# Tuning a nanobody against a bacterial DUF6922 domain

A tyrosine on a short loop sits at the center of this site, with a tryptophan to one side and helices carrying aromatic and charged residues to the other. The target is a bacterial DUF6922 domain-containing protein, and the binder is a 112-residue nanobody. All structures and binding effects here come from computation, not measurement.

Target sequence: MIAKQDCLRDMFWDVDSALLDKNKDQQFIIERVLKYGRPETIHWLKANYSDKEIIAVVKSSKVIDRKTANYWAIHYHIPTEEVLCLNRPFLQKCFY

Starting nanobody: EVQLVESGGGLVQAGGSLRLSCVASGIDISDDILAWYRQPPGNERDWVATIRDDRTIYADSVKGRFTVSRDNAKNTLYLQMNSLEPEDTATYYCWDFFNEIWGQGTLVTVSS

Numbering is sequential along each chain, with no antibody scheme. That tyrosine is target Y36. Each candidate carries changes to the template, meaning the best nanobody so far, and is compared with it.

## The central loop and its flanks

The first candidate is I33→Q + F97→Y. In CDR1, I33 only grazes target K35 and Y36, while F97 in CDR3 rests against target G37, I42, Y71 and W72. Predicted affinity after these changes stands above that of the starting design, so this becomes the template.

Q33 packs against target Y36 and hydrogen-bonds to the G37 backbone. Y97 stays against target G37 and adds hydrogen bonds to the L34 backbone and W72. Both plausibly satisfy polar groups that the old side chains could not, though the credit can't be divided.

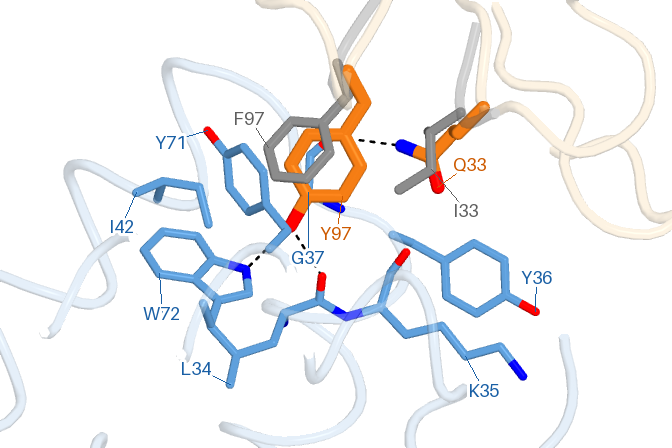
I33→Q + F97→Y near target L34, Y36, G37 and W72, with old side chains gray, new ones orange and target residues blue. The close-ups each come from a single predicted structure, whose polar contacts are dashed; the discussion ignores those that don't recur across predictions.

Next is Y58→N, replacing a CDR2 residue that brushes target D10. The predicted call is no real effect on binding. N58 is just as peripheral, so there is probably little to gain or lose, and the template stays.

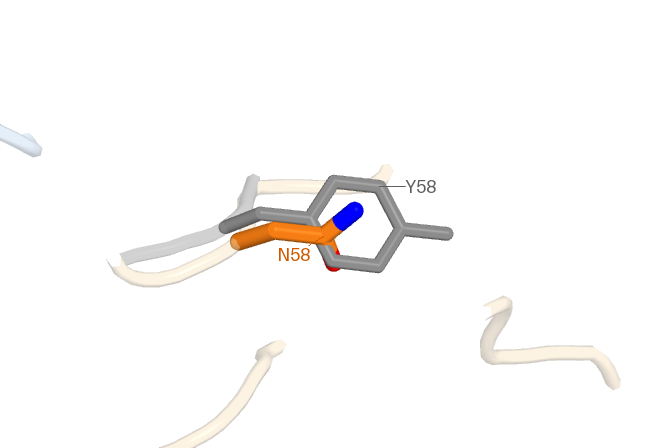
Y58→N, with no target residue near enough to draw.

D53→A + R55→L also falls in CDR2. D53 skims target K35 and Y96, and R55 lies against target W13 and Y36. When introduced, the pair has no clear effect on modelled binding and isn't kept. A53 makes no lasting contact, but L55 covers the same rings as arginine, suggesting that packing matters more than charge there.

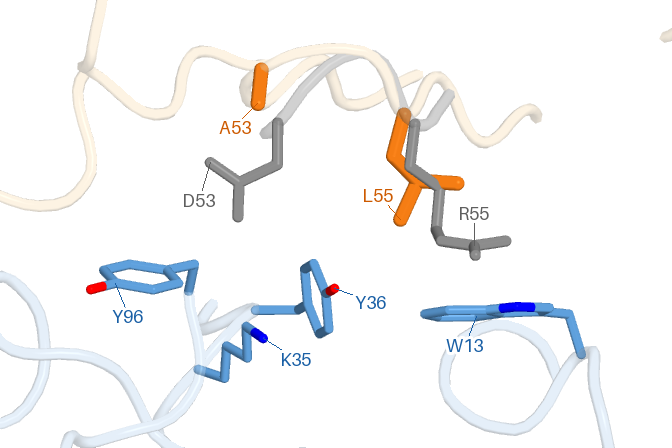
D53→A + R55→L beside target W13, K35, Y36 and Y96.

In I57→F + Y97→N, the outgoing CDR2 isoleucine touches target D10, W13 and Y36, and the tyrosine bonds to the target's L34 backbone and W72. The pair leaves the predicted hold on the target looser. F57 keeps the isoleucine's partners, whereas N97 hardly reaches the surface. That makes the short asparagine the likelier culprit, although it isn't tested alone.

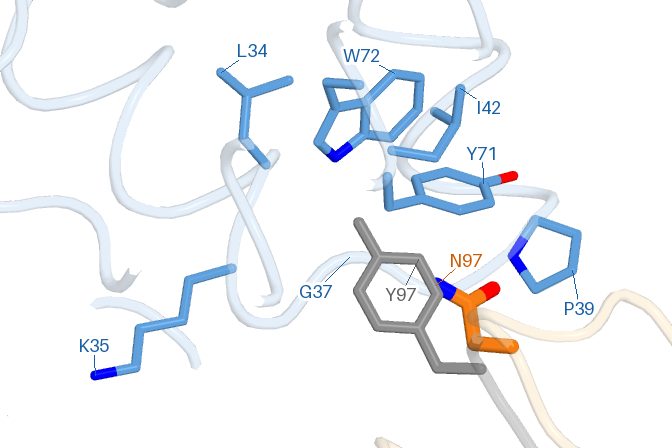
Y97→N among target L34, G37, P39, Y71 and W72.

R52→Y + Y97→K replaces that same tyrosine and a busy CDR2 arginine. R52 packs against target Y36, forms a salt bridge with D65, and hydrogen-bonds to T68 and the K35 backbone. What the pair does, basically, is leave predicted binding as it was, so the template stands.

Y52 packs against target Y36 and bonds to its backbone, while K97 reaches the target backbone at L34 and G37. Perhaps a long hydrogen-bond donor can stand in for tyrosine at 97, though the two changes could also be offsetting each other.

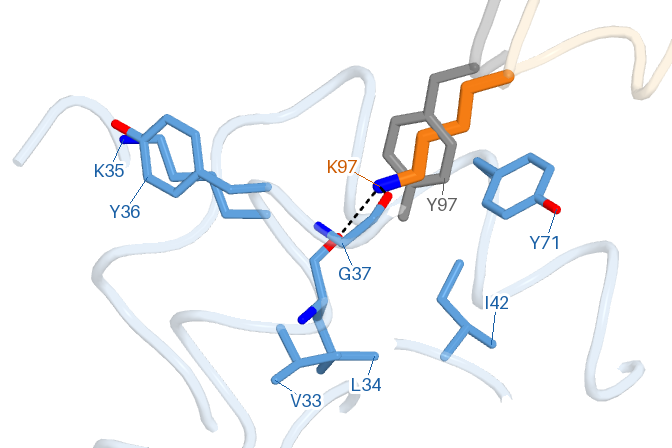
Y97→K near target L34, G37, I42 and Y71.

## CDR2 at target W13, CDR3 beside the loop

I57→K alone replaces the isoleucine lying against target D10, W13 and Y36. With it, binding drops, per the model. K57 finds a hydrogen bond to the target's D10 backbone but gives up the packing. A charged tip seems a poor trade for a compact hydrophobic group beside these rings.

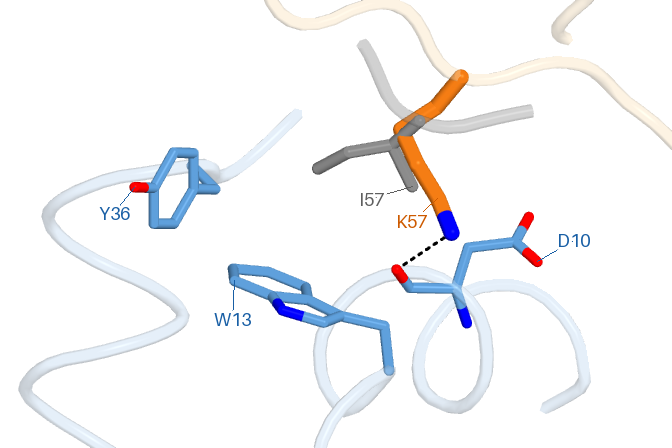
I57→K beside target D10, W13 and Y36.

W95→N + Y97→F changes CDR3, where W95 covers target G37, R38 and P39, and Y97 bonds to the target's L34 backbone and W72. Predicted affinity afterward stands below the template's. N95 has no steady partner, F97 packs without hydrogen bonds, and the binder's framework Y37 loses target E40. Any of these losses could contribute.

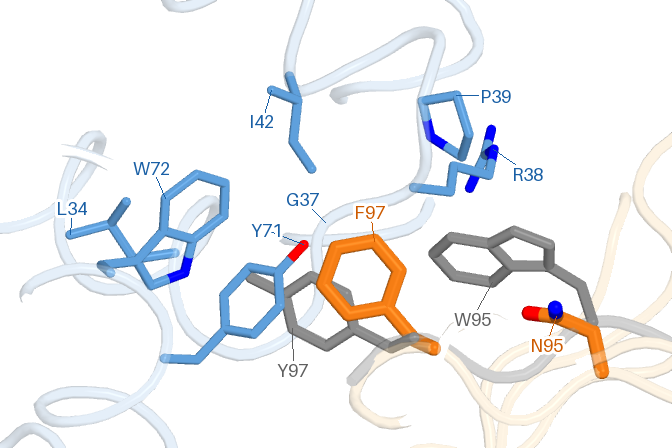
W95→N + Y97→F around target L34, G37, R38, P39 and W72.

I57→Y + F98→T alters both flanks: I57 sits on target D10, W13 and Y36, and F98 in CDR3 sits on target K67, T68 and Y71. The predicted call is sharply reduced binding. The nanobody adopts a different pose, with Y57 against target V15 and D16 and T98 making no stable contact. Losing the phenyl ring may remove an anchor, but the bulkier residue at 57 could also drive the shift.

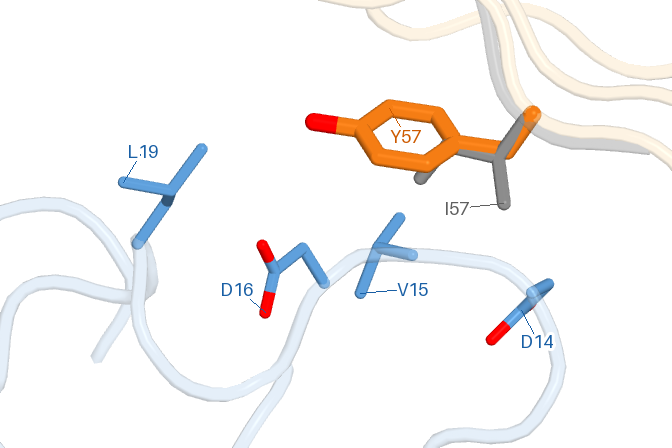
I57→Y near target D14, V15, D16 and L19, with the template superimposed on the candidate's pose.

R55→K + I57→K replaces neighbors that both rest on target W13 and Y36, with I57 also touching D10. When introduced, the pair impairs predicted binding. K55 scarcely meets the rings, and K57 retains only target W13. Lysine at 57 already costs something alone, so the change at 55 need not be to blame.

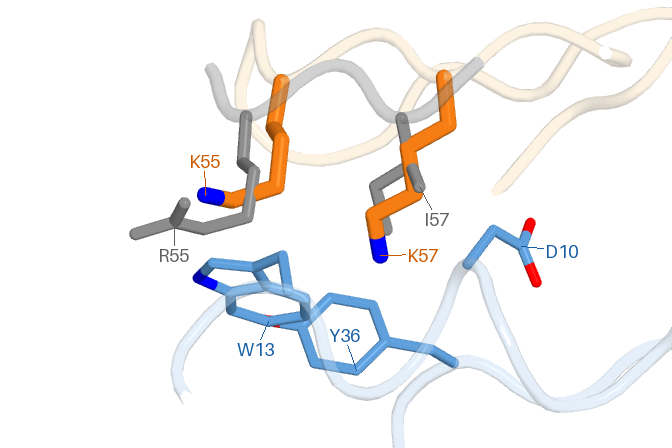
R55→K + I57→K next to target D10, W13 and Y36.

## Around target Y36, G37 and K67

D32→W + Q33→Y moves to CDR1. D32 is only just in contact with target K67, while Q33 packs against target Y36 and bonds to the G37 backbone. The pair leaves the predicted hold far looser. The model finds no reliable pose, so there are no contacts to interpret. Adjacent large rings may simply crowd this stretch.

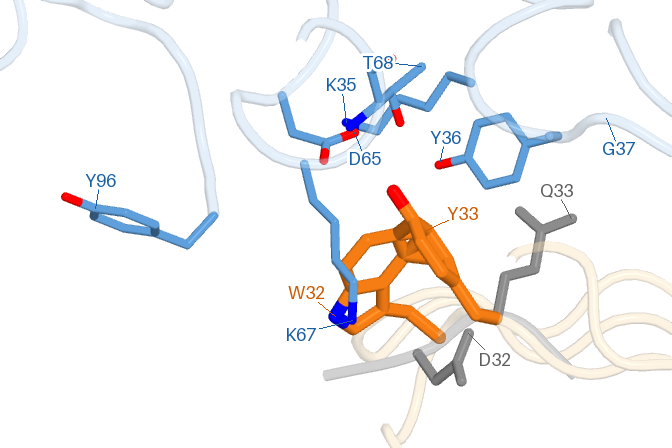
D32→W + Q33→Y near target Y36, G37 and K67, with the candidate superimposed on the template's pose.

R55→Y + I57→V returns to the CDR2 residues covering target W13 and Y36. What it does, basically, is reduce predicted binding. Y55 still packs against both rings, but V57 is left with a glancing touch on target D10. Valine is one carbon smaller than isoleucine and appears too short to reach the rings.

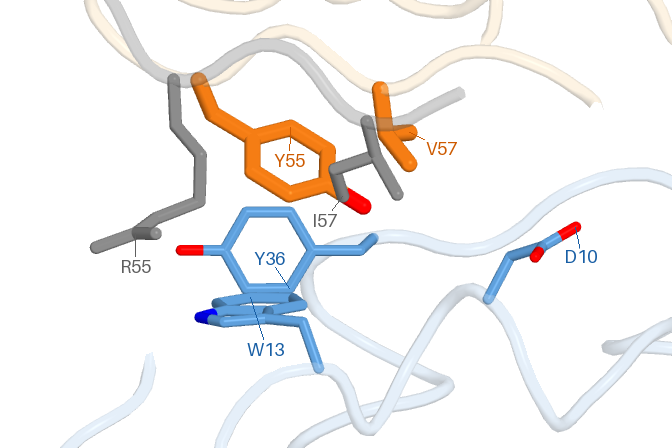
R55→Y + I57→V beside target D10, W13 and Y36.

Y97→L removes the tyrosine that lies on target G37 and bonds to the L34 backbone and W72. With this single change, binding falls in the model. L97 packs only against target Y71, and the binder's W95 slips off target G37. The inference is that position 97 needs reach and a polar tip, and hydrophobicity alone is not enough.

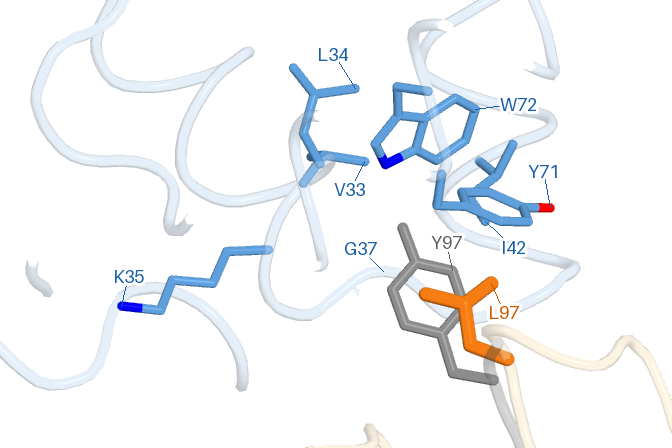
Y97→L among target L34, G37, I42, Y71 and W72.

W95→F trims the ring system spanning target G37, R38 and P39. Predicted affinity after the change stands far below the template's, and no dependable pose emerges. Tryptophan's broad face may be needed to cover this turn or to support CDR3. Oddly, the earlier asparagine candidate fares less badly, which the contacts don't explain.

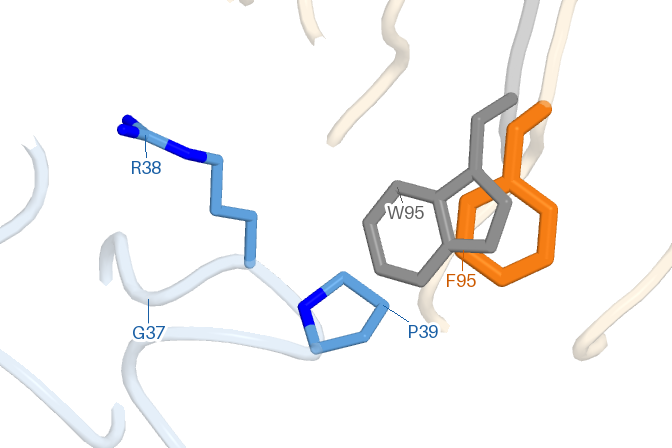
W95→F beside target G37, R38 and P39.

I57→P + Y97→F replaces the isoleucine on target D10, W13 and Y36 and the tyrosine bonded to the target's L34 backbone and W72. The predicted call is reduced binding. P57 loses steady contact, and F97 resumes its original packing without the hydrogen bonds. Both losses fit the earlier pattern, and proline may also strain the backbone.

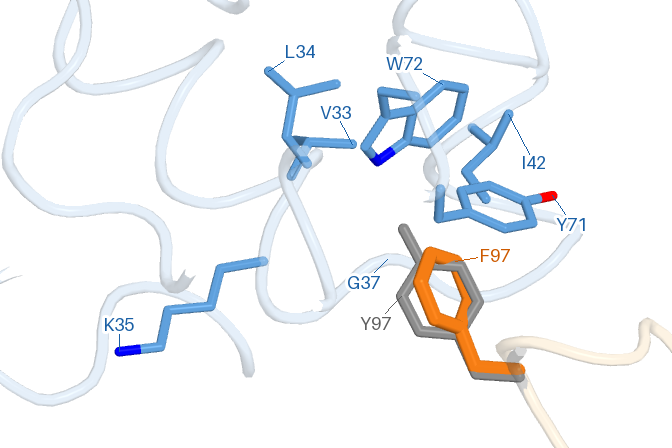
Y97→F near target L34, G37, I42, Y71 and W72.

## CDR2 and CDR1 along the rim

R55→L + Y58→N combines changes at the arginine on target W13 and Y36 and the tyrosine skirting target D10. When introduced, they have no clear effect on predicted binding, and the template stays. L55 again covers both rings, while N58 has no lasting contact. Both substitutions look tolerable, as they did before.

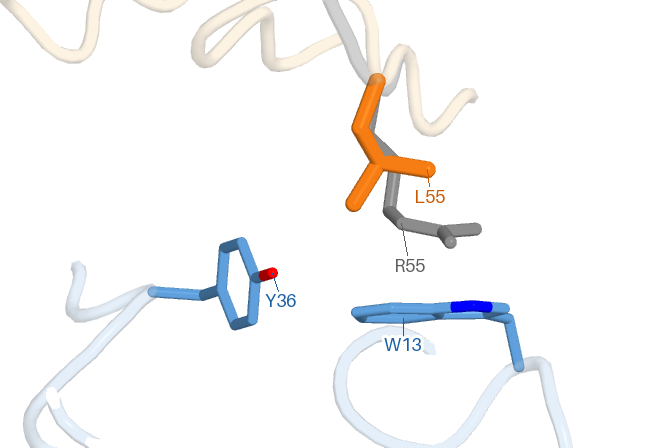
R55→L against target W13 and Y36.

D32→E + I57→L makes conservative swaps at the aspartate that grazes target K67 and the isoleucine on target D10, W13 and Y36. The pair leaves the predicted hold tighter and becomes the template.

E32 forms a salt bridge with target K67, while the binder's D31 loses its own. L57 packs against target W13 alone. Glutamate's extra length may give a better ion pair, and leucine may suit the tryptophan's face, but the contacts don't show an obvious net gain and neither change is isolated.

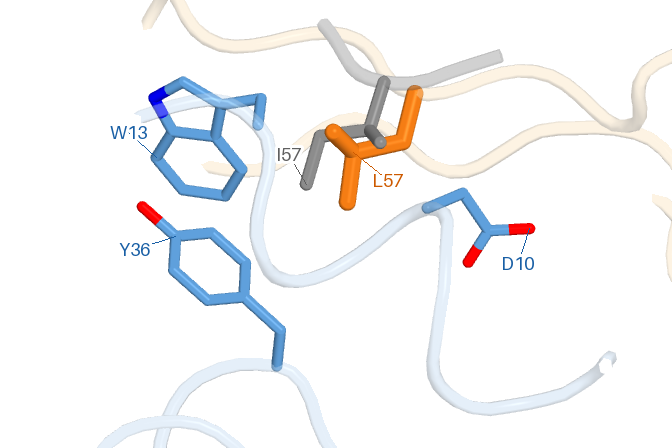
I57→L beside target D10, W13 and Y36.

Q33→L replaces the glutamine that packs against target Y36 and bonds to the G37 backbone. What it does, basically, is boost predicted binding, so it joins the template.

L33 keeps the packing and drops the hydrogen bond. The binder's D31 now packs against target K67, and its Y97 against target W72. Since the original isoleucine hardly reached target Y36, a hydrophobic side chain of the right shape seems to count for more here than the hydrogen bond.

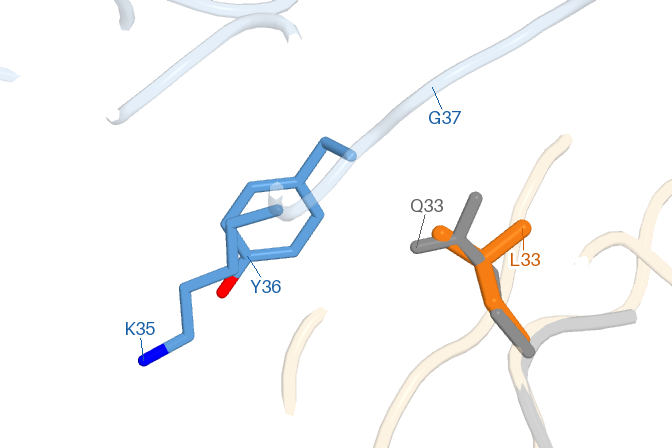
Q33→L near target K35, Y36 and G37.

D31→N + F98→S changes residues that share target K67. In this template, D31 both packs against it and forms a salt bridge, while F98 also covers target T68 and Y71. With the pair, binding drops steeply, per the model, and no trustworthy pose remains. Losing either the charge or the ring could be responsible, though both candidates that shrink F98 fare very badly.

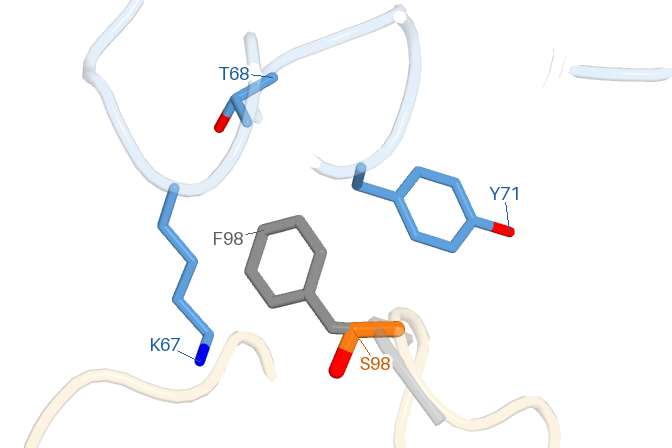
D31→N + F98→S is represented by F98→S near target K67, T68 and Y71, superimposed on the template's pose.

## What the target wants

The best design carries D32→E + I33→L + I57→L + F97→Y relative to the start. It is predicted to bind far better, with a confidently modelled interface.

Final nanobody: EVQLVESGGGLVQAGGSLRLSCVASGIDISDELLAWYRQPPGNERDWVATIRDDRTLYADSVKGRFTVSRDNAKNTLYLQMNSLEPEDTATYYCWDYFNEIWGQGTLVTVSS

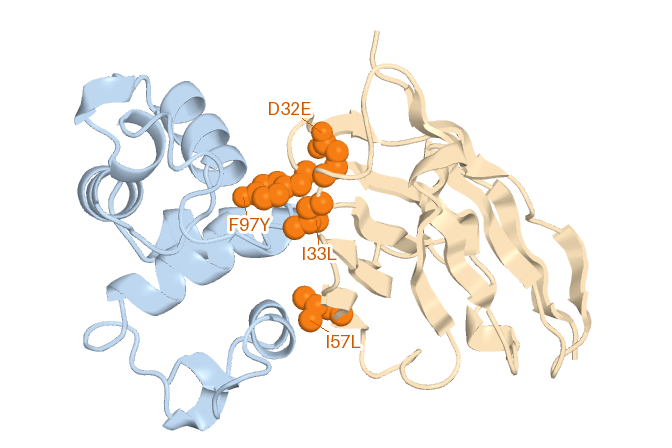
The final complex, with the target pale blue, the nanobody pale orange and side chains that differ from the start as orange spheres.

The predictions favor a CDR3 with tryptophan at 95 over target G37 to P39 and phenylalanine at 98 against target K67, T68 and Y71, although 98 is never changed alone. Between them, position 97 appears to need a long donor that reaches the target's L34 backbone, with tyrosine also engaging W72.

They also favor medium hydrophobic side chains on the target's loop aromatics: leucine at binder 33 for Y36, and leucine or isoleucine at binder 57 for W13. Acidic residues at binder 31 and 32 complement target K67. Binder positions 53 and 58 look permissive, and 55 accepts arginine or leucine. Binder R52 makes polar contacts but seems replaceable. The binder's Y37, W47, D60 and E100 also touch the target and remain untested.

On the same computed evidence, avoid shrinking binder 95 or 98, putting short or nonpolar residues at 97, placing lysine, proline or valine at 57, and pairing bulky rings at 32 and 33.